The target is an HTH DNA binding protein from Caudoviricetes.

Target sequence: MKEQLAECIRQWMLDNEMTQAEAAVFLETRQPRVNLIVNKKLDTISLGALVSYVELLGFKVKMEITQ

Starting nanobody (VHH) sequence: EVQLVESGGGLVQTGDSLRLSCAASGSTDGIDWMAWFRQAPGKQRELVARVFSSGALRYADFAKVRFTISRDTAKQTVYLQMSSLRPEDTAVYYCAVINNLRGYWGQGTQVTVSS

Co-folded model of the target and the binder:
């Protein structure tokens, strides 16, 4: 789940030709945090934070619980 | 594509008010939010305020009391009403939009507040 959300942000940055510093502005965070997201170093980043970032970019997040 | 045109910047004195405008044109039917950011010399660009298509508003802490964001949906224009301006508000103010998962910036408008 976290890796999927981080990949969504990474791909959005590529599609928009944004640097990590520019993406940090849009996400209201700092460049080192964007670096962690892009490199999938997600231990210190909550699921809720990643969902919030993805939704801020205009994506809609749906979670499914399956058996 | 979306084109953004800011206006309303200028030189003012401490305590003055100023209203910024940003008109969006082109393919604007997928706007998720419109926002104002600012960049002071030597600083990172920072959020001032954001208005979502739902009507929800978000302000940076420094802006909550003195600044008001609003949107005219018919004109696809976002405004920033700035009151009680201080020298530390001196910056280039940028309009930004997310439209259909793409980010757009305006060219920026200079606001200079003299003491």
């Amino acid at each position: 789940m976290k890796e999927q959300l981080a990949e969504c942000i990474r791909q959005w940055m590529l599609d928009n030709e944004m640097t990590q510093a520019e993406a940090a502005v849009f996400l209201e965070t700092r460049q080192p945090r964007v670096n962690l997201i892009v490199n999938k170093k997600l231990d210190t980043i909550s699921l809720g934070a990643l969902v919030s970032y993805v939704e801020l970019l205009g994506f809609k997040v749906k979670m499914e619980i399956t058996q | 594509e979306v084109q953004l045109v800011e206006s309303g910047g200028g030189l003012v004195q401490t305590g003055d008010s100023l209203r910024l405008s940003c008109a969006a044109s082109g393919s604007t039917d997928g706007i998720d939010w419109m926002a104002w950011f600012r960049q002071a010399p030597g600083k990172q660009r920072e959020l001032v305020a954001r208005v979502f298509s739902s009507g929800a508003l978000r302000y940076a802490d420094f802006a909550k009391v003195r600044f008001t964001i609003s949107r005219d949906t018919a004109k696809q224009t976002v405004y920033l009403q700035m009151s009680s301006l201080r020298p530390e508000d001196t910056a280039v103010y940028y309009c930004a939009v997310i439209n259909n998962l793409r980010g757009y910036w305006g060219q920026g408008t200079q606001v200079t507040v003299s003491s």

All structures and binding effects described here are computed, and it would take experiments to confirm them.

## Variant 1: Gly103Trp

Gly103Trp, in the binder's CDR3 (numbering is sequential along each chain), ranks far lower than the starting design, which remains the baseline. The glycine backbone hydrogen-bonds to target Asn16, whereas the tryptophan variant cannot be placed reliably on the target. The large, rigid indole may not fit here, though the uncertain structure cannot establish a clash.

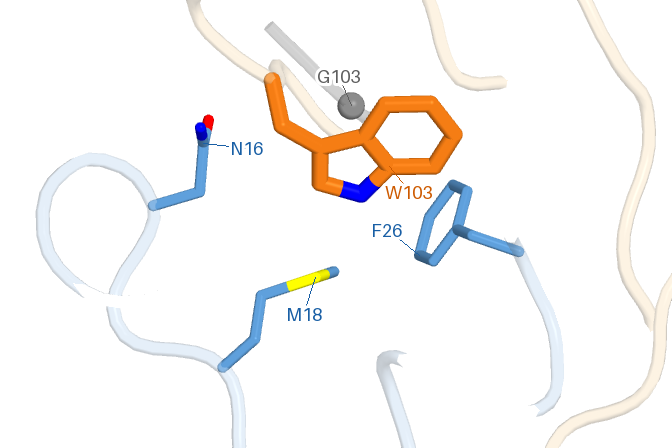
Gly103Trp beside target Asn16, Met18 and Phe26, with the old residue in gray, the new one in orange and the target's residues in blue. Throughout, dashed lines are the polar contacts of just the one model drawn; the text goes by what most predictions agree on, which may be fewer bonds.

## Variant 2: Asp32Leu

The CDR1 mutation Asp32Leu underperforms heavily in silico. Asp32 rests against target Gly58 in the baseline, and with leucine no dependable binding mode emerges. A small, charged side chain may suit this spot better than a hydrophobic one.

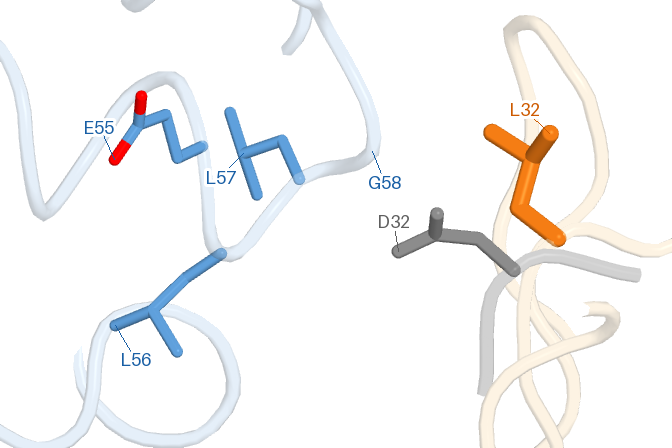
Asp32Leu with target Glu55, Leu56, Leu57 and Gly58.

## Variant 3: Phe52Val

With Phe52Val in CDR2, the nanobody is expected to be a much weaker binder. The phenylalanine makes a nonpolar contact with target Leu56, while the valine variant has no well-defined position on the target. Valine is also hydrophobic, so the fit probably depends on the particular reach and shape of the phenyl ring.

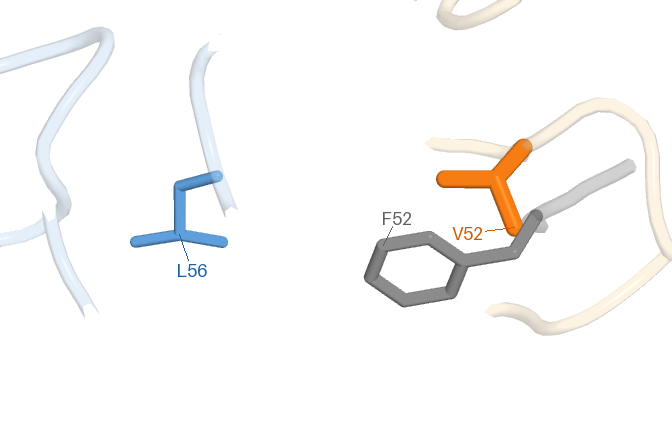
Phe52Val next to target Leu56.

## Variant 4: Trp33Glu

Trp33Glu, in CDR1, ranks about level with the baseline and is not kept. Trp33 lies against target Phe26 and Leu56 and hydrogen-bonds to the Leu56 backbone. Glutamate only grazes the target stretch from Glu55 to Gly58. Meanwhile, binder Arg50 gains a hydrogen bond to the backbone of target Leu56, and binder Ile98 meets target Leu57. These gains may offset the loss of the ring.

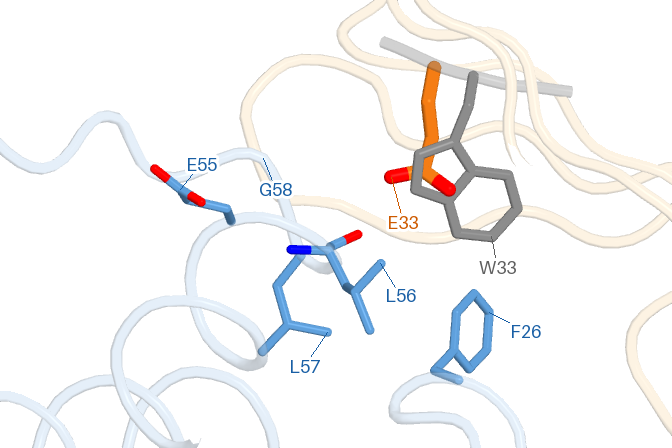
Trp33Glu with target Phe26 and the stretch from Glu55 to Gly58.

## Variant 5: Arg50Ser

Arg50Ser, in CDR2, ranks lower than the baseline. Arg50 forms a salt bridge with target Glu28, hydrogen-bonds to the backbone of target Phe26, and lies against both Glu28 and Leu56. With serine, the predicted complex is uncertain. A short, neutral side chain presumably lacks the reach and charge to replace these interactions.

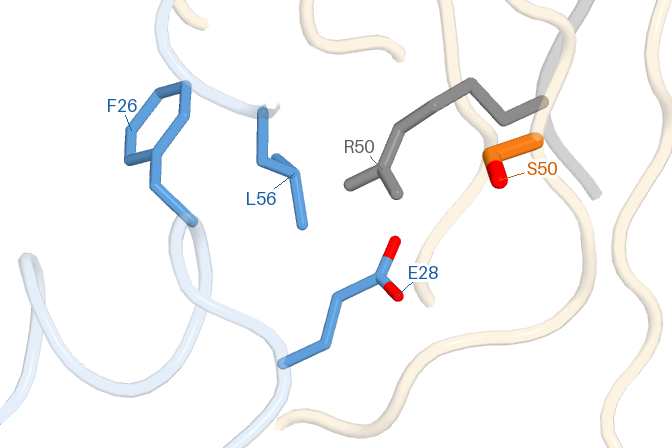
Arg50Ser among target Phe26, Glu28 and Leu56.

## Variant 6: Tyr104Val

The CDR3 mutation Tyr104Val leaves the ranking essentially unchanged, and the baseline stands. Tyrosine and valine each make only glancing contact with target Phe26, which suggests that this side chain contributes little to the interface.

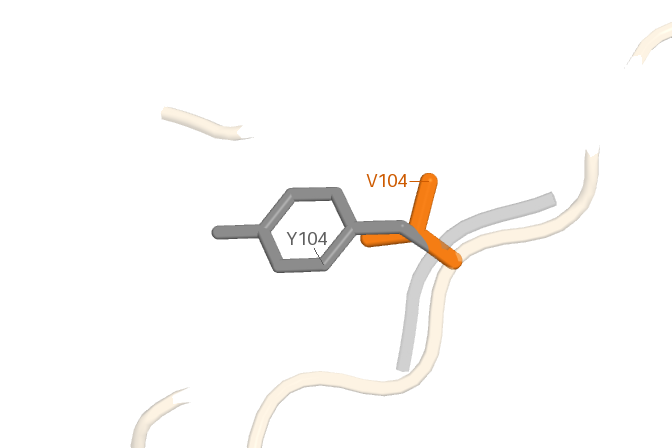
Tyr104Val, with no target residue near enough to be shown.

## Variant 7: Gly103Leu

Gly103Leu outperforms the starting design in silico and becomes the baseline. Leucine preserves the backbone hydrogen bond to target Asn16 and adds a contact with target Phe26. It plausibly fills nonpolar space that glycine leaves empty, while being smaller and more adaptable than the tryptophan of variant 1.

Other contacts shift too. Binder Asp32 gains a salt bridge to target Lys60, binder Phe37 reaches target Phe26, and binder Arg50 adds a hydrogen bond to the backbone of target Leu56. Binder Arg45, Leu47 and Ile98 lose their respective contacts with target Val25, Glu28 and Phe26.

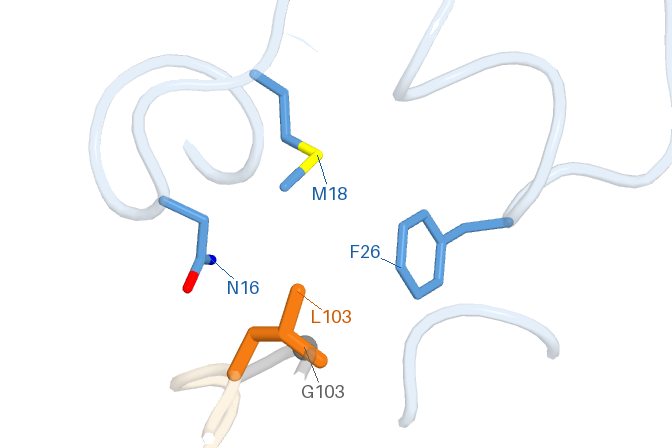
Gly103Leu beside target Asn16, Met18 and Phe26.

## Variant 8: Arg58Lys

Arg58Lys, in CDR2, ranks far below the new baseline. Lysine retains arginine's salt bridge to target Glu28 and also settles against that residue. Elsewhere, binder Leu103 picks up target Met18, while binder Arg50 loses its hydrogen bond to the backbone of target Leu56. That loss may contribute, but the contacts do not account for so large a drop. Positive charge alone appears insufficient here.

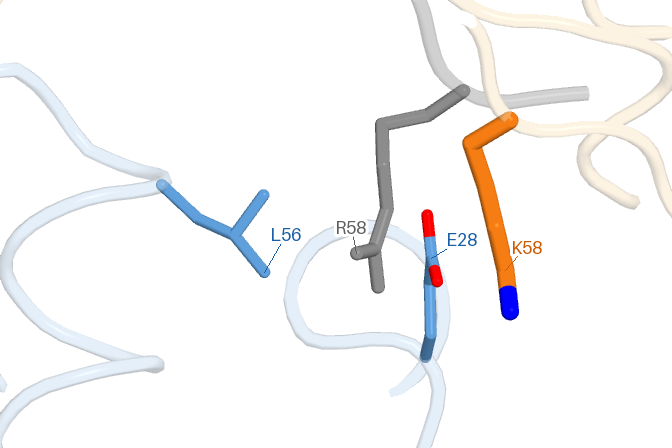
Arg58Lys near target Glu28 and Leu56.

## Variant 9: Arg50Trp

The Arg50Trp variant is expected to bind much more weakly than the baseline. Arg50 now hydrogen-bonds to the backbones of target Phe26 and Leu56 as well as pairing with target Glu28. Tryptophan yields no trustworthy arrangement of the complex. As with serine, the likely problem is the loss of the guanidinium group, which supplies both a charge and several hydrogen-bond donors.

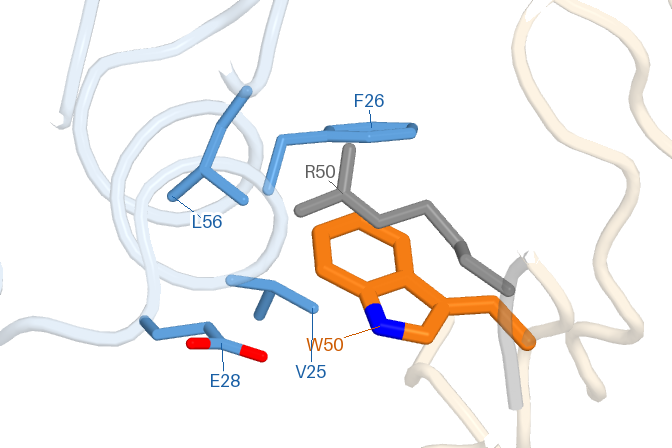
Arg50Trp with target Val25, Phe26, Glu28 and Leu56.

## Variant 10: Arg58Tyr

Arg58Tyr underperforms by a wide margin in silico. Tyrosine sits against target Glu28 but, being neutral, cannot keep the salt bridge. Taken with the lysine result, this suggests that the position depends on arginine's geometry as well as its charge.

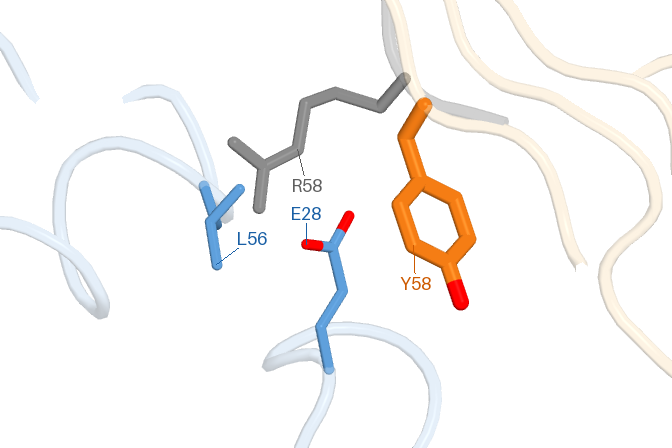
Arg58Tyr near target Glu28 and Leu56.

## Variant 11: Arg102Tyr

In CDR3, Arg102Tyr ranks much lower than the baseline. Arg102 hydrogen-bonds to the backbone of target Asp15, whereas tyrosine merely brushes target Asp15 and Asn16. The lost bond need not be the cause, since the loop may simply accommodate a flexible, charged side chain better than an aromatic ring.

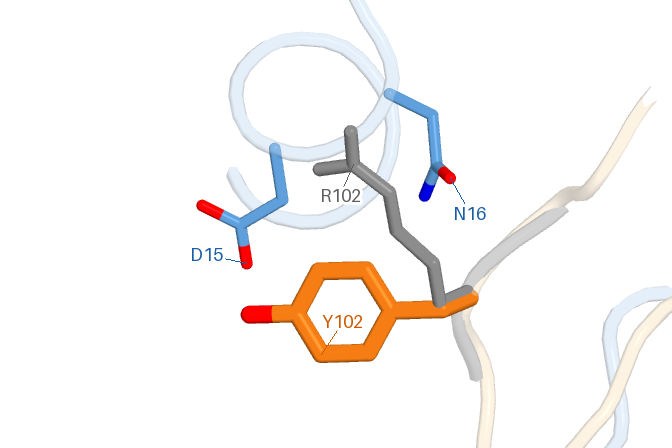
Arg102Tyr alongside target Asp15 and Asn16.

## Variant 12: Phe52Tyr

Phe52Tyr is predicted to give a far weaker binder. Phe52 contacts target Leu56 in the baseline, and adding just a hydroxyl leaves the binder's placement unresolved. The extra length or polarity may be hard to accommodate. Together with the valine result, this points to a close fit around phenylalanine.

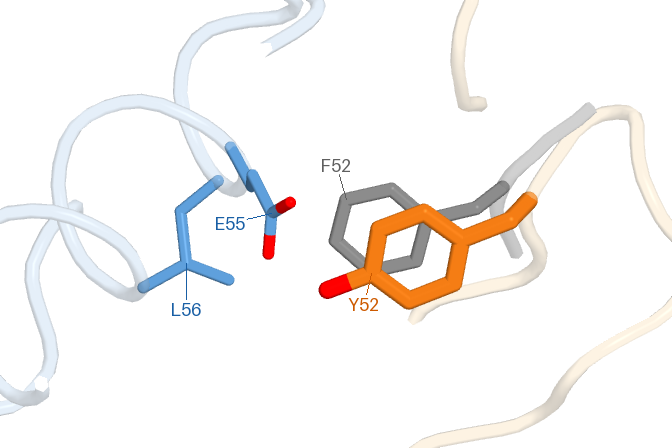
Phe52Tyr next to target Glu55 and Leu56.

## Variant 13: Ile98Ser

Ile98Ser, in CDR3, ranks higher and joins Gly103Leu in the baseline. Before the mutation, Ile98 rests against target Trp12, while serine only skims target Leu57. The gains appear elsewhere: binder Leu103 now nestles against target Trp12 and Asn16, and binder Arg58 against target Leu56. A smaller residue at position 98 may give Leu103 room to seat more fully.

The salt bridge from binder Asp32 to target Lys60 disappears, as does the hydrogen bond from binder Arg102 to target Asp15, so neither seems essential.

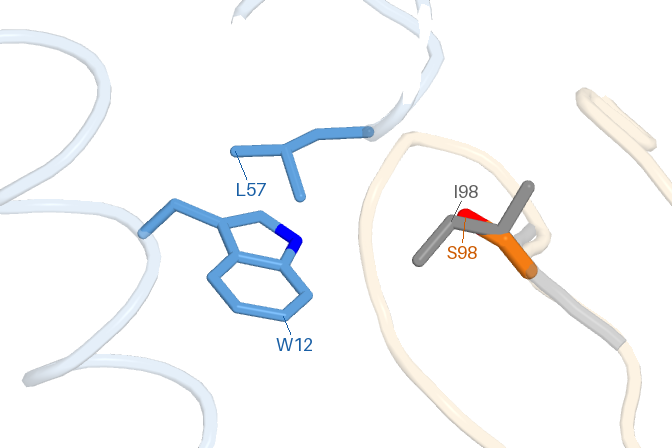
Ile98Ser with target Trp12 and Leu57.

## Variant 14: Arg50Trp

On the baseline carrying Ile98Ser + Gly103Leu, Arg50Trp again underperforms sharply in silico. This time the tryptophan has a defined position against target Phe26 and Leu56, but arginine's hydrogen bonds to their backbones and its salt bridge to target Glu28 are gone. Nonpolar contact apparently cannot substitute for that polar network.

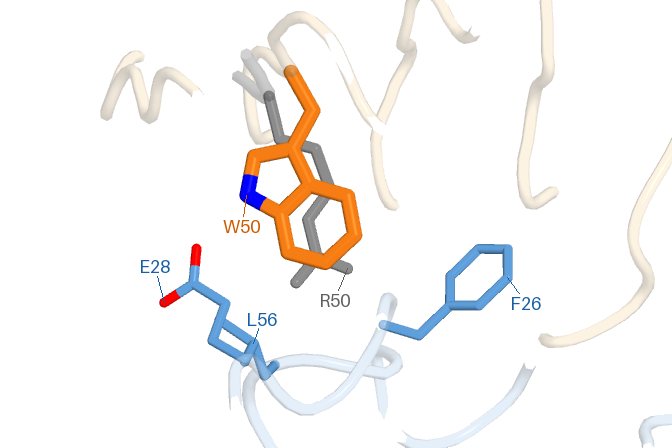
Arg50Trp among target Phe26, Glu28 and Leu56.

## Variant 15: Leu101Thr

Leu101Thr, in CDR3, is expected to weaken binding greatly. The Leu101 backbone hydrogen-bonds to target Trp12 and Asn16, and the residue lies against target Gly58 and Phe59. The threonine variant has no reliable modelled placement. Its shorter, polar, beta-branched side chain could both reduce the nonpolar contact and disturb the loop backbone.

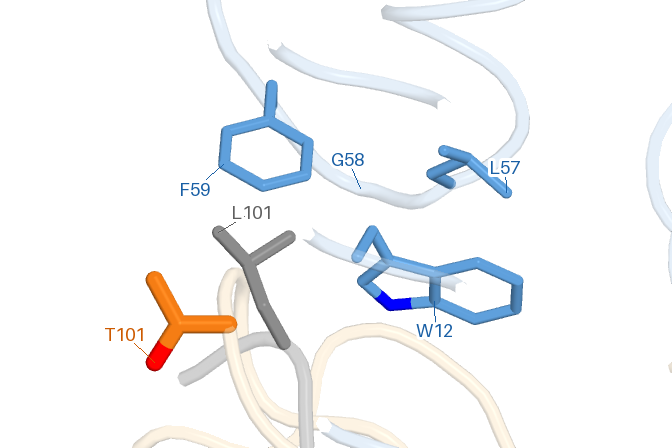
Leu101Thr with target Trp12, Leu57, Gly58 and Phe59.

## Variant 16: Arg102Trp

Arg102Trp ranks far lower than the baseline and is not kept. Arg102 by now has only marginal contact with target Asn16, yet tryptophan leaves the whole binding mode in doubt. Direct contacts do not explain this. As with tyrosine, an aromatic ring might alter the loop between binder Leu101 and Leu103.

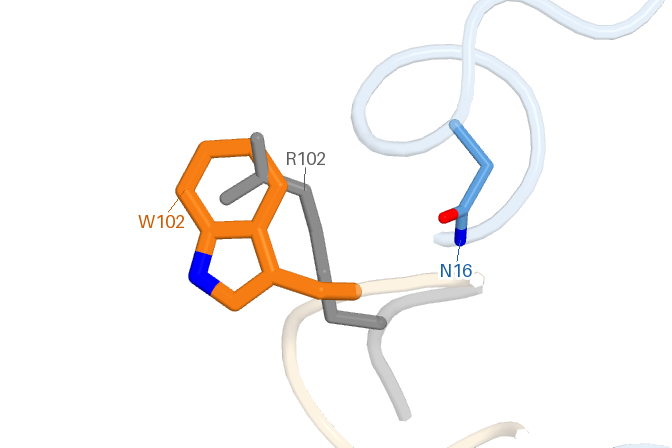
Arg102Trp, overlaid on the baseline's pose, near target Asn16.

## The final design

The best design is Ile98Ser + Gly103Leu. It ranks far higher than the starting nanobody, and its interface is predicted with confidence.

Final sequence: EVQLVESGGGLVQTGDSLRLSCAASGSTDGIDWMAWFRQAPGKQRELVARVFSSGALRYADFAKVRFTISRDTAKQTVYLQMSSLRPEDTAVYYCAVSNNLRLYWGQGTQVTVSS

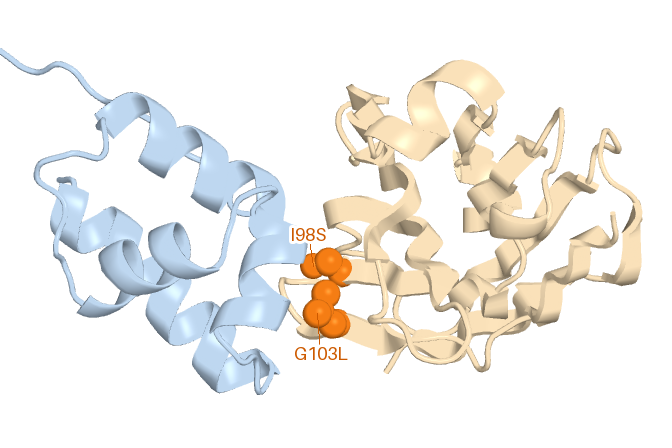
The whole final complex, with the target in pale blue, the binder in pale orange and the mutated side chains, Ser98 and Leu103, as orange spheres.

## What the predictions favor

The predictions favor a binder that covers the nonpolar surface around target Trp12, Phe26 and Leu56 while making specific polar contacts. In CDR3, leucines at 101 and 103 do both. Their backbones hydrogen-bond to target Asn16, while Leu101 covers target Gly58 and Phe59 and Leu103 reaches target Trp12, Met18 and Phe26. With Leu103 present, a small serine is preferred to isoleucine at binder position 98. The binder's framework residues Phe37 and Trp105 also contact target Phe26, but are untested.

In CDR2, the favored residues are arginines at 50 and 58, both paired with target Glu28, and phenylalanine at 52 against target Leu56. Even the conservative mutations Arg58Lys and Phe52Tyr carry large predicted penalties.

The predictions also argue against leucine at binder position 32, serine or tryptophan at 50, valine at 52, tyrosine at 58, threonine at 101, tyrosine or tryptophan at 102, and tryptophan at 103. Positions 33 and 104 look more tolerant, although that rests on a single mutation at each, made in the starting design.